# Nanobody designs against an actinomycete SMI1/KNR4 family protein

Target, an SMI1/KNR4 family protein from Actinomycetes: MVPAGLPAALAVVGGERDGLLTATGVHLYASRDIPERNATYEGARYAPGFVLVGDDSGGLGFLVRADDPASPVFSSDLGDLDPAGFLPVAADLSSWAAALDSARAK

Starting nanobody, numbered sequentially along the chain: QVKLQESGGGLVQPGGSLRLSCASSVPTSDLINAGWYRQAPGKQRELVAGILPGDVILYADSVKGRFTISRDDAKNTVFLQMNSLTTEDTAVYYCNALLMVGGRLHPYWGQGTQVTVSS

The predicted pose of the binder on its target:
Amino acid sequence: MVPAGLPAALAVVGGERDGLLTATGVHLYASRDIPERNATYEGARYAPGFVLVGDDSGGLGFLVRADDPASPVFSSDLGDLDPAGFLPVAADLSSWAAALDSARAK
Amino acid sequence: QVKLQESGGGLVQPGGSLRLSCASSVPTSDLINAGWYRQAPGKQRELVAGILPGDVILYADSVKGRFTISRDDAKNTVFLQMNSLTTEDTAVYYCNALLMVGGRLHPYWGQGTQVTVSS
């Protein structure tokens, strides 16, 4: 099954945006990069209904549900994308960005 | 090394209550998130409850109103209060947490504690 497509994924991530790369290597993808990153990891095949929106540069990816504008952010091992193993990590992308900034400050 | 240790599982009758504890070897105030998952025989592991950044709490629909997740940073412990238990709640319960270590995000899991609800 193929995800709902780019417009639905953009709605989940709050529209067009630039990327964020923290000093610790956490990467929240720019909107323009999302299709290519999802093609690279075969998200439509292994995580239908989800969109990869970032990673930690260490094997963890961050995903949202394509069909839910209020989706939490999930994490998963990029080498084993499977919705059964997804762990919710934040209520939304902005909360996730703030949490990463806070963890880095420590 | 980071360790999570669950306790409080056991055998309980339907309608009963249990309180699970997850003791953390690091300050719980340093955890980015924490949560409880469960896995029944022959089923996939599923989220039960989570405490996310900004003190946002999530529950699986099947446990809303019956289970309460909480955290006590003075004791470095995360709790799951389980009330009105049914046989469908029988499972191994796992504590999970996410922590930034060495600039990288690391998920950690406990070993699990068995909860059995039976007459």
């Amino acid at each position: 099954m193929v995800p709902a497509g780019l417009p639905a994924a953009l709605a989940v991530v709050g529209g067009e945006r630039d990327g964020l790369l923290t000093a610790t290597g956490v990467h929240l993808y720019a909107s323009r990069d999302i299709p290519e990153r999802n093609a690279t990891y075969e998200g439509a095949r292994y995580a239908p209904g989800f969109v990869l929106v970032g990673d930690d540069s260490g094997g963890l990816g961050f995903l949202v549900r394509a069909d839910d504008p209020a989706s939490p952010v999930f994490s998963s091992d990029l080498g084993d994308l499977d919705p059964a193993g997804f762990l919710p990590v934040a209520a939304d992308l902005s909360s996730w960005a703030a949490a990463l900034d806070s963890a880095r400050a420590k | 090394q980071v360790k999570l240790q669950e306790s409080g599982g056991g055998l309980v009758q339907p309608g009963g209550s249990l309180r699970l504890s997850c003791a953390s070897s690091v300050p719980t105030s340093d955890l980015i998130n924490a949560g409880w998952y469960r896995q029944a025989p022959g089923k996939q592991r599923e989220l039960v409850a989570g405490i996310l950044p900004g003190d946002v709490i999530l529950y699986a629909d099947s446990v809303k109103g019956r289970f309460t997740i909480s955290r006590d940073d003075a004791k470095n412990t995360v709790f799951l209060q389980m009330n009105s238990l049914t046989t469908e709640d029988t499972a191994v319960y796992y504590c999970n947490a996410l922590l930034m270590v060495g600039g990288r995000l690391h998920p950690y899991w406990g070993q699990g504690t068995q909860v059995t609800v039976s007459s």

All structures and binding effects here are computed, not measured, and may be mistaken.

## Ser29Leu/Asn33Glu

Ser29Leu/Asn33Glu is predicted to bind far more weakly than the starting design. In the binder's CDR1, Ser29 makes a backbone hydrogen bond to target Lys106, and Asn33 bonds to the backbone of target Val89. The variant has no reliable modelled complex, but a charged glutamate may fit poorly against that hydrophobic stretch of strand.

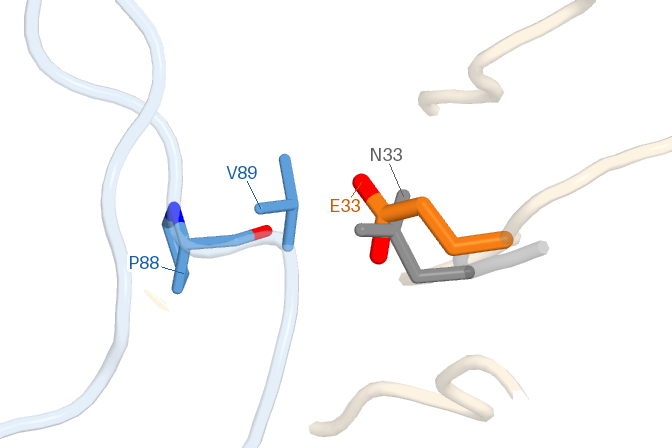
Asn33Glu beside target Pro88 and Val89, with the old side chain gray, the new one orange and target residues blue. Only one of the repeated predictions is pictured each time, with dashes for its possible hydrogen bonds; the text counts only contacts that most of the models share.

## Arg104Tyr/Leu105Asp

Predicted affinity is much lower with Arg104Tyr/Leu105Asp in CDR3. The original arginine hydrogen-bonds to the backbone of target Ser57, while the leucine sits among target Leu60, Phe62, Trp96 and Leu100. The new arrangement is uncertain, though burying aspartate in this oily patch would probably be costly.

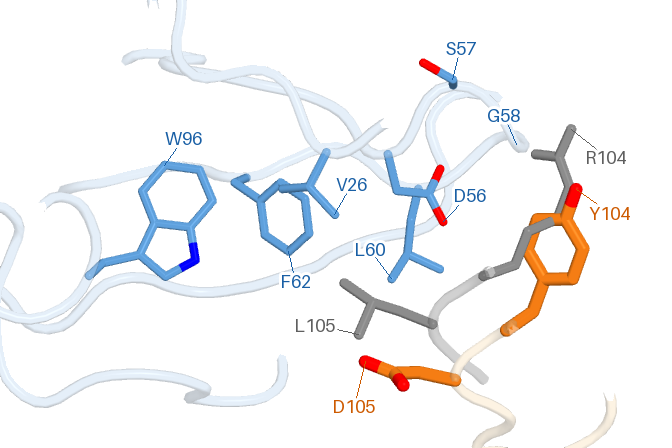
Arg104Tyr/Leu105Asp with target Asp56, Ser57, Leu60, Phe62 and Trp96.

## Asn33Thr/Met100Leu

Asn33Thr/Met100Leu is predicted to bind better and becomes the running best. Binder Thr33 rests against target Val89, replacing the asparagine's hydrogen bond. Where the CDR3 methionine touched target Ala103, leucine also reaches target Thr24, Arg104 and Ala105. The added nonpolar contact may outweigh binder Ile32 losing touch with target Trp96, but neither mutation can be credited alone.

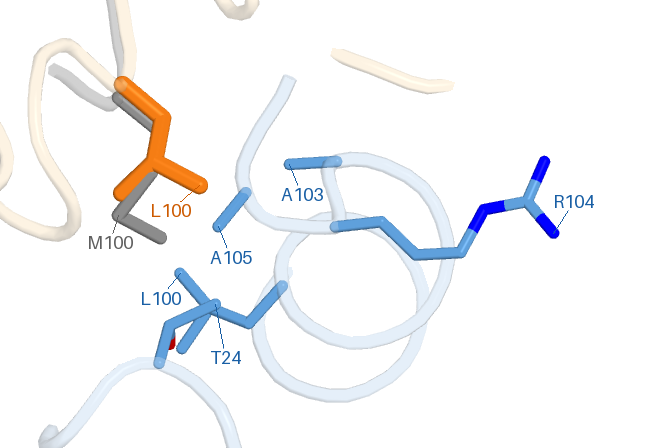
Met100Leu with target Thr24, Ala103, Arg104 and Ala105.

## Leu52Met/Leu100Ser

The predicted effect of Leu52Met/Leu100Ser is strongly negative against the new running best, leaving no dependable binding geometry. Binder Leu52, in CDR2, lies along target Pro88, Val89 and Ala90. Methionine is more flexible, and serine at binder position 100 likely gives up much of the contact around target Ala103.

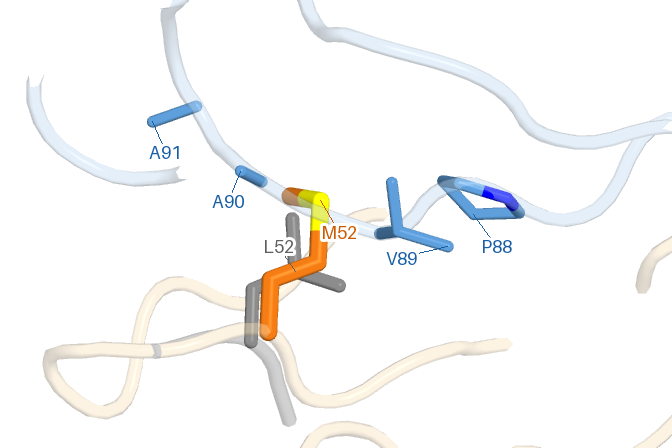
Leu52Met beside target Pro88, Val89, Ala90 and Ala91.

## Leu98Val/Leu105Met

Leu98Val/Leu105Met is predicted to be highly deleterious. Both CDR3 leucines meet target Trp96, with Leu98 also touching target Val89, and Leu105 target Phe62 and Leu100. The variant cannot be placed reliably. Since both replacements remain hydrophobic, reach and shape probably matter here too.

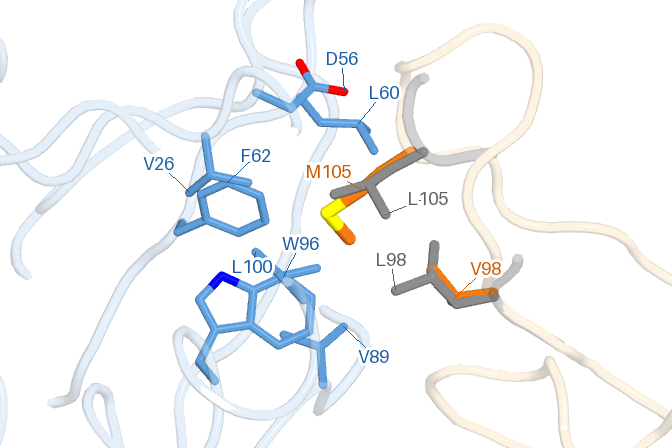
Leu98Val/Leu105Met with target Phe62, Val89, Trp96 and Leu100.

## Arg104Lys/Leu105Ala

With Arg104Lys/Leu105Ala, the nanobody is predicted to bind far worse, in an uncertain orientation. In the running best, binder Arg104 forms a salt bridge and a backbone hydrogen bond with target Asp56. Lysine keeps the charge, but alanine at position 105 would likely leave a gap beside target Phe62 and Trp96.

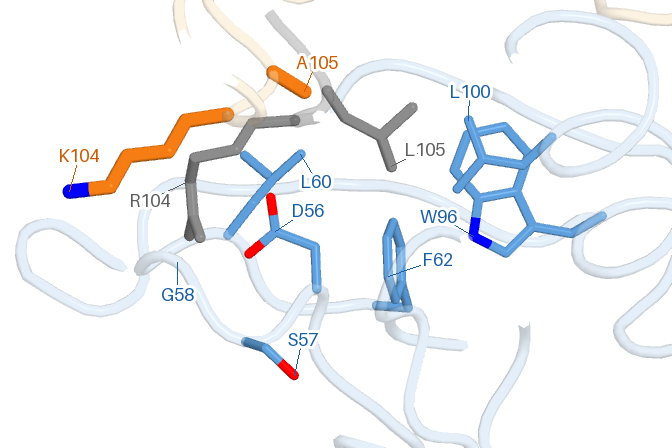
Arg104Lys/Leu105Ala with target Asp56, Phe62, Trp96 and Leu100.

## Leu52Phe/Pro53Leu

Leu52Phe/Pro53Leu has much lower predicted affinity and no trustworthy placement. In CDR2, Pro53 fits against target Ala90 and Ala99, where strand meets helix, and Leu52 follows the strand. Larger side chains may crowd this surface, and losing proline may loosen the loop.

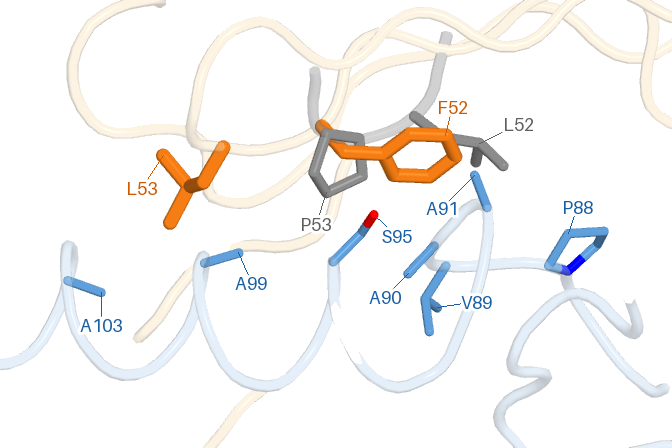
Leu52Phe/Pro53Leu with target Pro88, Val89, Ala90 and Ala99.

## Leu52Trp/Arg104His

Leu52Trp/Arg104His is predicted to bind much more weakly. Its contacts are unresolved, but tryptophan may be too bulky for the leucine's place along target Pro88 to Ala90. Histidine, shorter than arginine and mostly neutral, is unlikely to preserve the salt bridge to target Asp56.

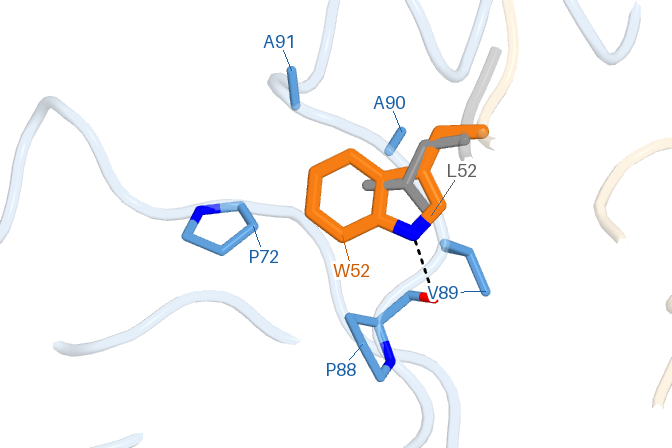
Leu52Trp beside target Pro72 and Pro88 to Ala91.

## Ile32Met/Leu58Ile

Ile32Met/Leu58Ile is predicted to bind worse than the running best. Binder position 32, in CDR1, moves along the target helix from Ala103 to Trp96 and Ala99, while position 58, in CDR2, still touches target Pro88.

Meanwhile, binder Leu98 loses target Trp96, binder Leu100 loses target Thr24, and binder Leu105 loses target Leu100. Methionine may gain its contacts at the expense of CDR3, though its effect is not isolated.

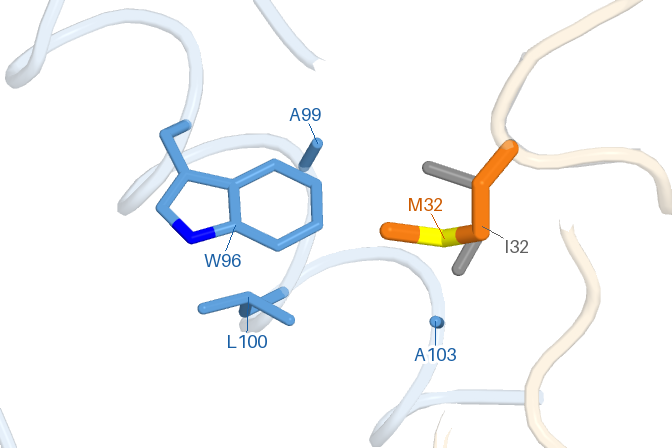
Ile32Met with target Trp96, Ala99, Leu100 and Ala103.

## Pro53Leu/Val56Ile

For Pro53Leu/Val56Ile, the predicted effect is sharply negative, and the binding mode is unclear. Binder Val56, in CDR2, ordinarily touches target Ala91, and isoleucine adds only one carbon. Losing the compact proline against target Ala90 and Ala99 seems the greater disturbance, and it recurs from Leu52Phe/Pro53Leu.

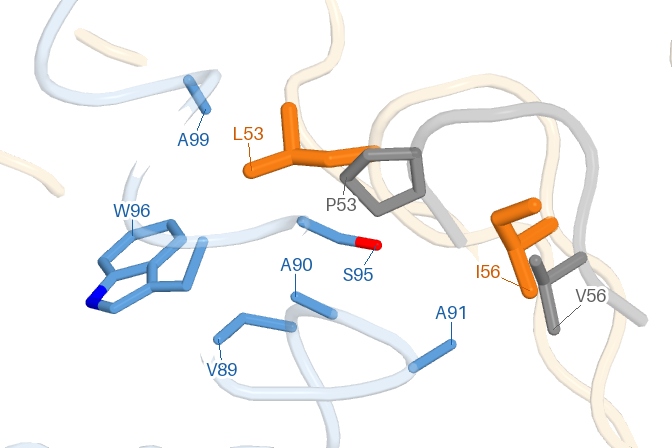
Pro53Leu/Val56Ile with target Ala90, Ala91 and Ala99.

## Leu52Asp/Arg104Glu

Predicted affinity falls steeply with Leu52Asp/Arg104Glu. No credible complex emerges, and both charges look unfavorable. Aspartate replaces a leucine facing nonpolar target Pro88, Val89 and Ala90, while glutamate could turn the attraction to target Asp56 into repulsion.

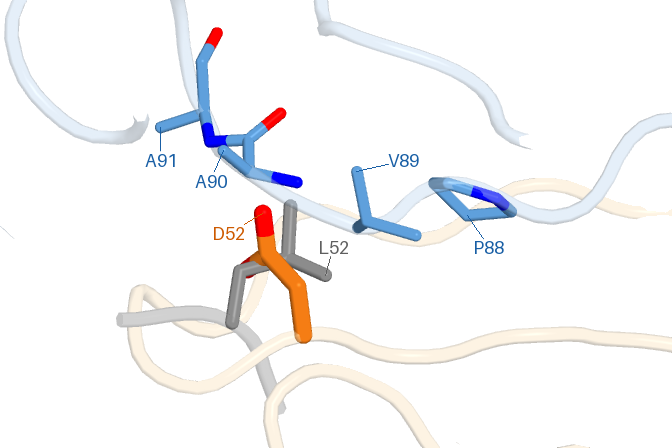
Leu52Asp beside target Pro88, Val89 and Ala90.

## Leu52Ser/Leu58Trp

Leu52Ser/Leu58Trp is predicted to be strongly deleterious, with no secure placement on the target. Both CDR2 leucines touch target Pro88. Serine probably covers too little of the strand, while tryptophan may not fit beside the proline ring.

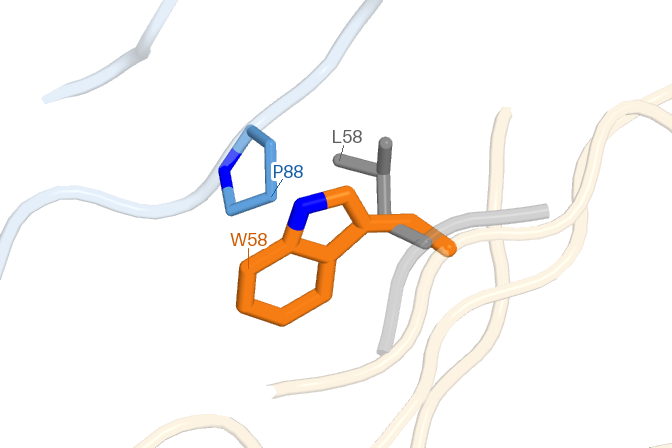
Leu58Trp beside target Pro88, with the variant laid onto the earlier design's pose.

## Thr33Asp/Gly103Leu

Thr33Asp/Gly103Leu is predicted to bind far worse, and its geometry is in doubt. Aspartate, like the earlier glutamate, puts a charge where threonine meets target Val89. Binder Gly103 only grazes target Thr24 and Ala105, but replacing it could restrict the turn of CDR3.

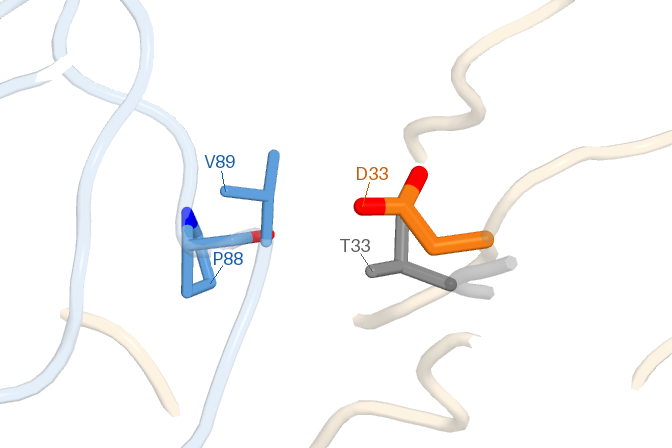
Thr33Asp beside target Pro88 and Val89.

## Ile32Val/Leu98Phe

The Ile32Val/Leu98Phe design is predicted to bind far more weakly. Valine shortens the side chain touching target Ala103, while phenylalanine enlarges the one against target Val89 and Trp96. Without a dependable model of the complex, the contacts cannot say which mutation is responsible.

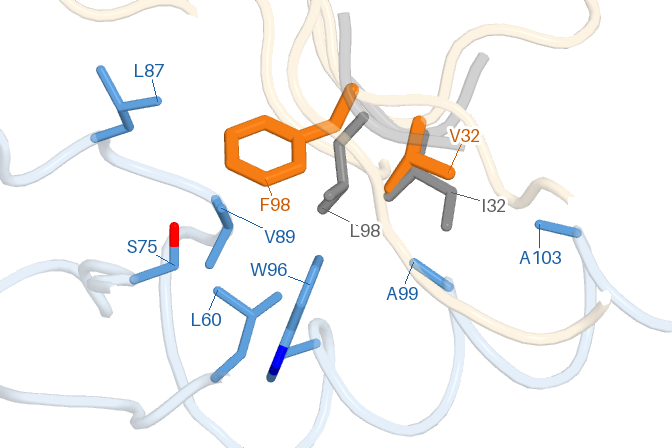
Ile32Val/Leu98Phe with target Val89, Trp96, Ala99 and Ala103.

## Ile32Glu/Leu100Met

Ile32Glu/Leu100Met gives much lower predicted affinity and no settled orientation. Both original side chains contact target Ala103. Methionine was compatible with the starting complex, so suspicion falls more on glutamate, which would bring a charge against the nonpolar face of the helix.

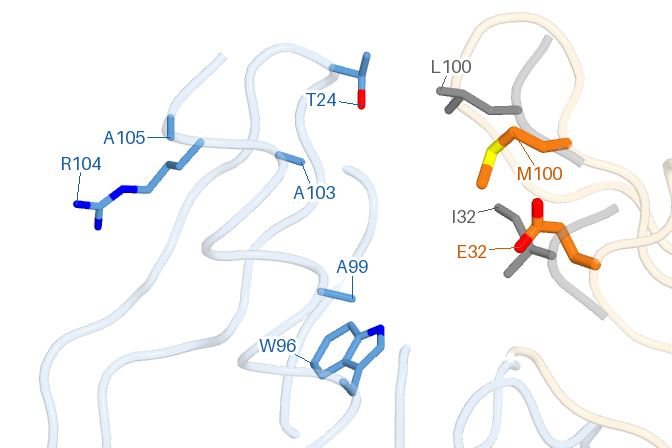
Ile32Glu/Leu100Met with target Thr24, Trp96, Ala103 and Arg104.

## Ile32Thr/Leu100Gly

The predicted effect of Ile32Thr/Leu100Gly is heavily negative. The variant's contacts cannot be trusted, but threonine is smaller and more polar than isoleucine, and glycine has no side chain. Together they probably uncover the helix end around target Ala103.

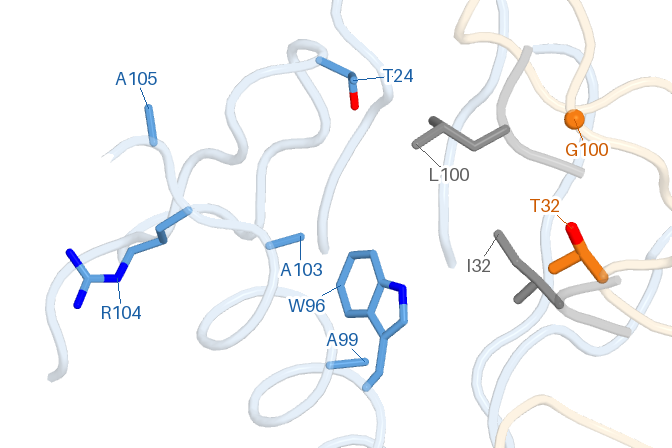
Ile32Thr/Leu100Gly with target Thr24, Ala103, Arg104 and Ala105.

## Leu52Phe/Leu105Tyr

Leu52Phe/Leu105Tyr is predicted to bind much worse, without a convincing docked structure. Rings replace the leucines facing the target strand at Val89 and the patch of target Phe62, Trp96 and Leu100. Either may be too large, and tyrosine's hydroxyl may lack a partner.

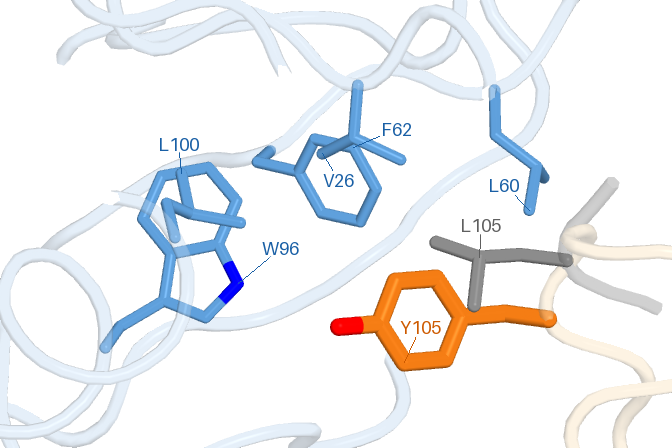
Leu105Tyr with target Val26, Leu60, Phe62, Trp96 and Leu100.

## Thr33Leu/Pro53Tyr

With Thr33Leu/Pro53Tyr, predicted affinity is far lower and the placement is unreliable. Both mutations enlarge compact residues, threonine against target Val89 and proline against target Ala90 and Ala99. Crowding is a plausible cause.

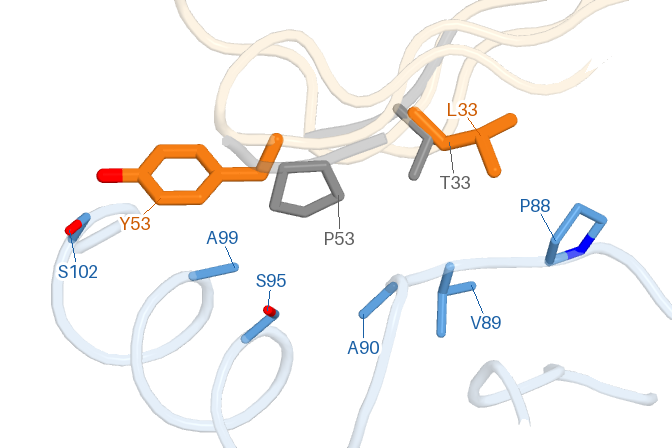
Thr33Leu/Pro53Tyr with target Val89, Ala90 and Ala99, with the variant laid onto the earlier design's pose.

## Leu98Phe/Pro107His

Leu98Phe/Pro107His is predicted to bind more tightly and becomes the running best. Binder Phe98 keeps target Val89 and Trp96 and extends to target Leu60. In CDR3, Pro107 only brushed target Leu60 and Leu87, whereas histidine leans on Leu87 and hydrogen-bonds to target Ser75. Binder Leu52 also gains target Ala91, while binder Leu105 loses target Phe62.

Fuller packing and the new hydrogen bond may explain the gain. Phe98 also appeared in the poorly scoring Ile32Val design, so either valine was the problem there or phenylalanine needs His107.

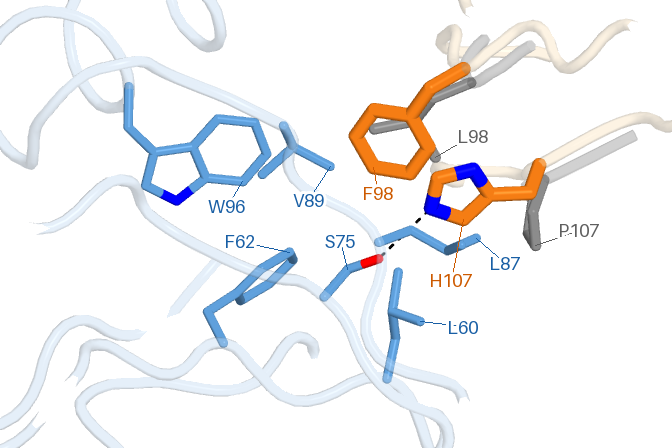
Leu98Phe/Pro107His with target Leu60, Ser75, Leu87, Val89 and Trp96.

## The best design

The best design overall carries Asn33Thr/Leu98Phe/Met100Leu/Pro107His: QVKLQESGGGLVQPGGSLRLSCASSVPTSDLITAGWYRQAPGKQRELVAGILPGDVILYADSVKGRFTISRDDAKNTVFLQMNSLTTEDTAVYYCNAFLLVGGRLHHYWGQGTQVTVSS

It is predicted to bind far better than the start, although its modelled interface is only moderately certain.

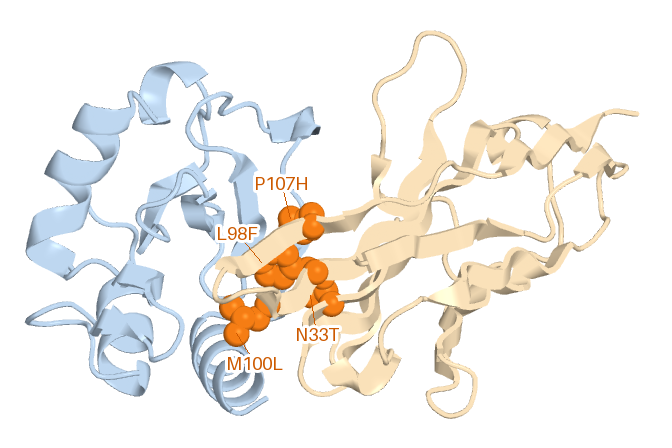
The final complex, with the target pale blue, the binder pale orange and side chains that differ from the start as orange spheres.

## What this target wants

The predictions favor hydrophobic coverage of the target strand from Leu87 to Ala90 and the helix face from Trp96 to Ala103. Along the strand, the preferred binder residues are a compact Thr33, Leu52, a rigid Pro53 and Leu58, with Val56 just beyond it. Framework Tyr37, Leu47 and Trp109 cover target Leu87 and Pro88, though none was varied. Against the helix, the models favor branched aliphatic residues at binder positions 32, 100 and 105, and accommodate a ring at 98 alongside His107.

Polar contacts complete the interface, with binder Asp30 pairing with target Lys106 and binder His107 with target Ser75. Binder Arg104 is retained, but it is not among the final model's main contacts, so its role is less certain.

The predictions argue against acidic residues at binder positions 32, 33, 52 and 105, extra bulk at 52 and 53, and very small side chains at 100 and 105. Because every mutation came in a pair, these preferences are inferences, and a substitution from a weaker design may still suit a different partner.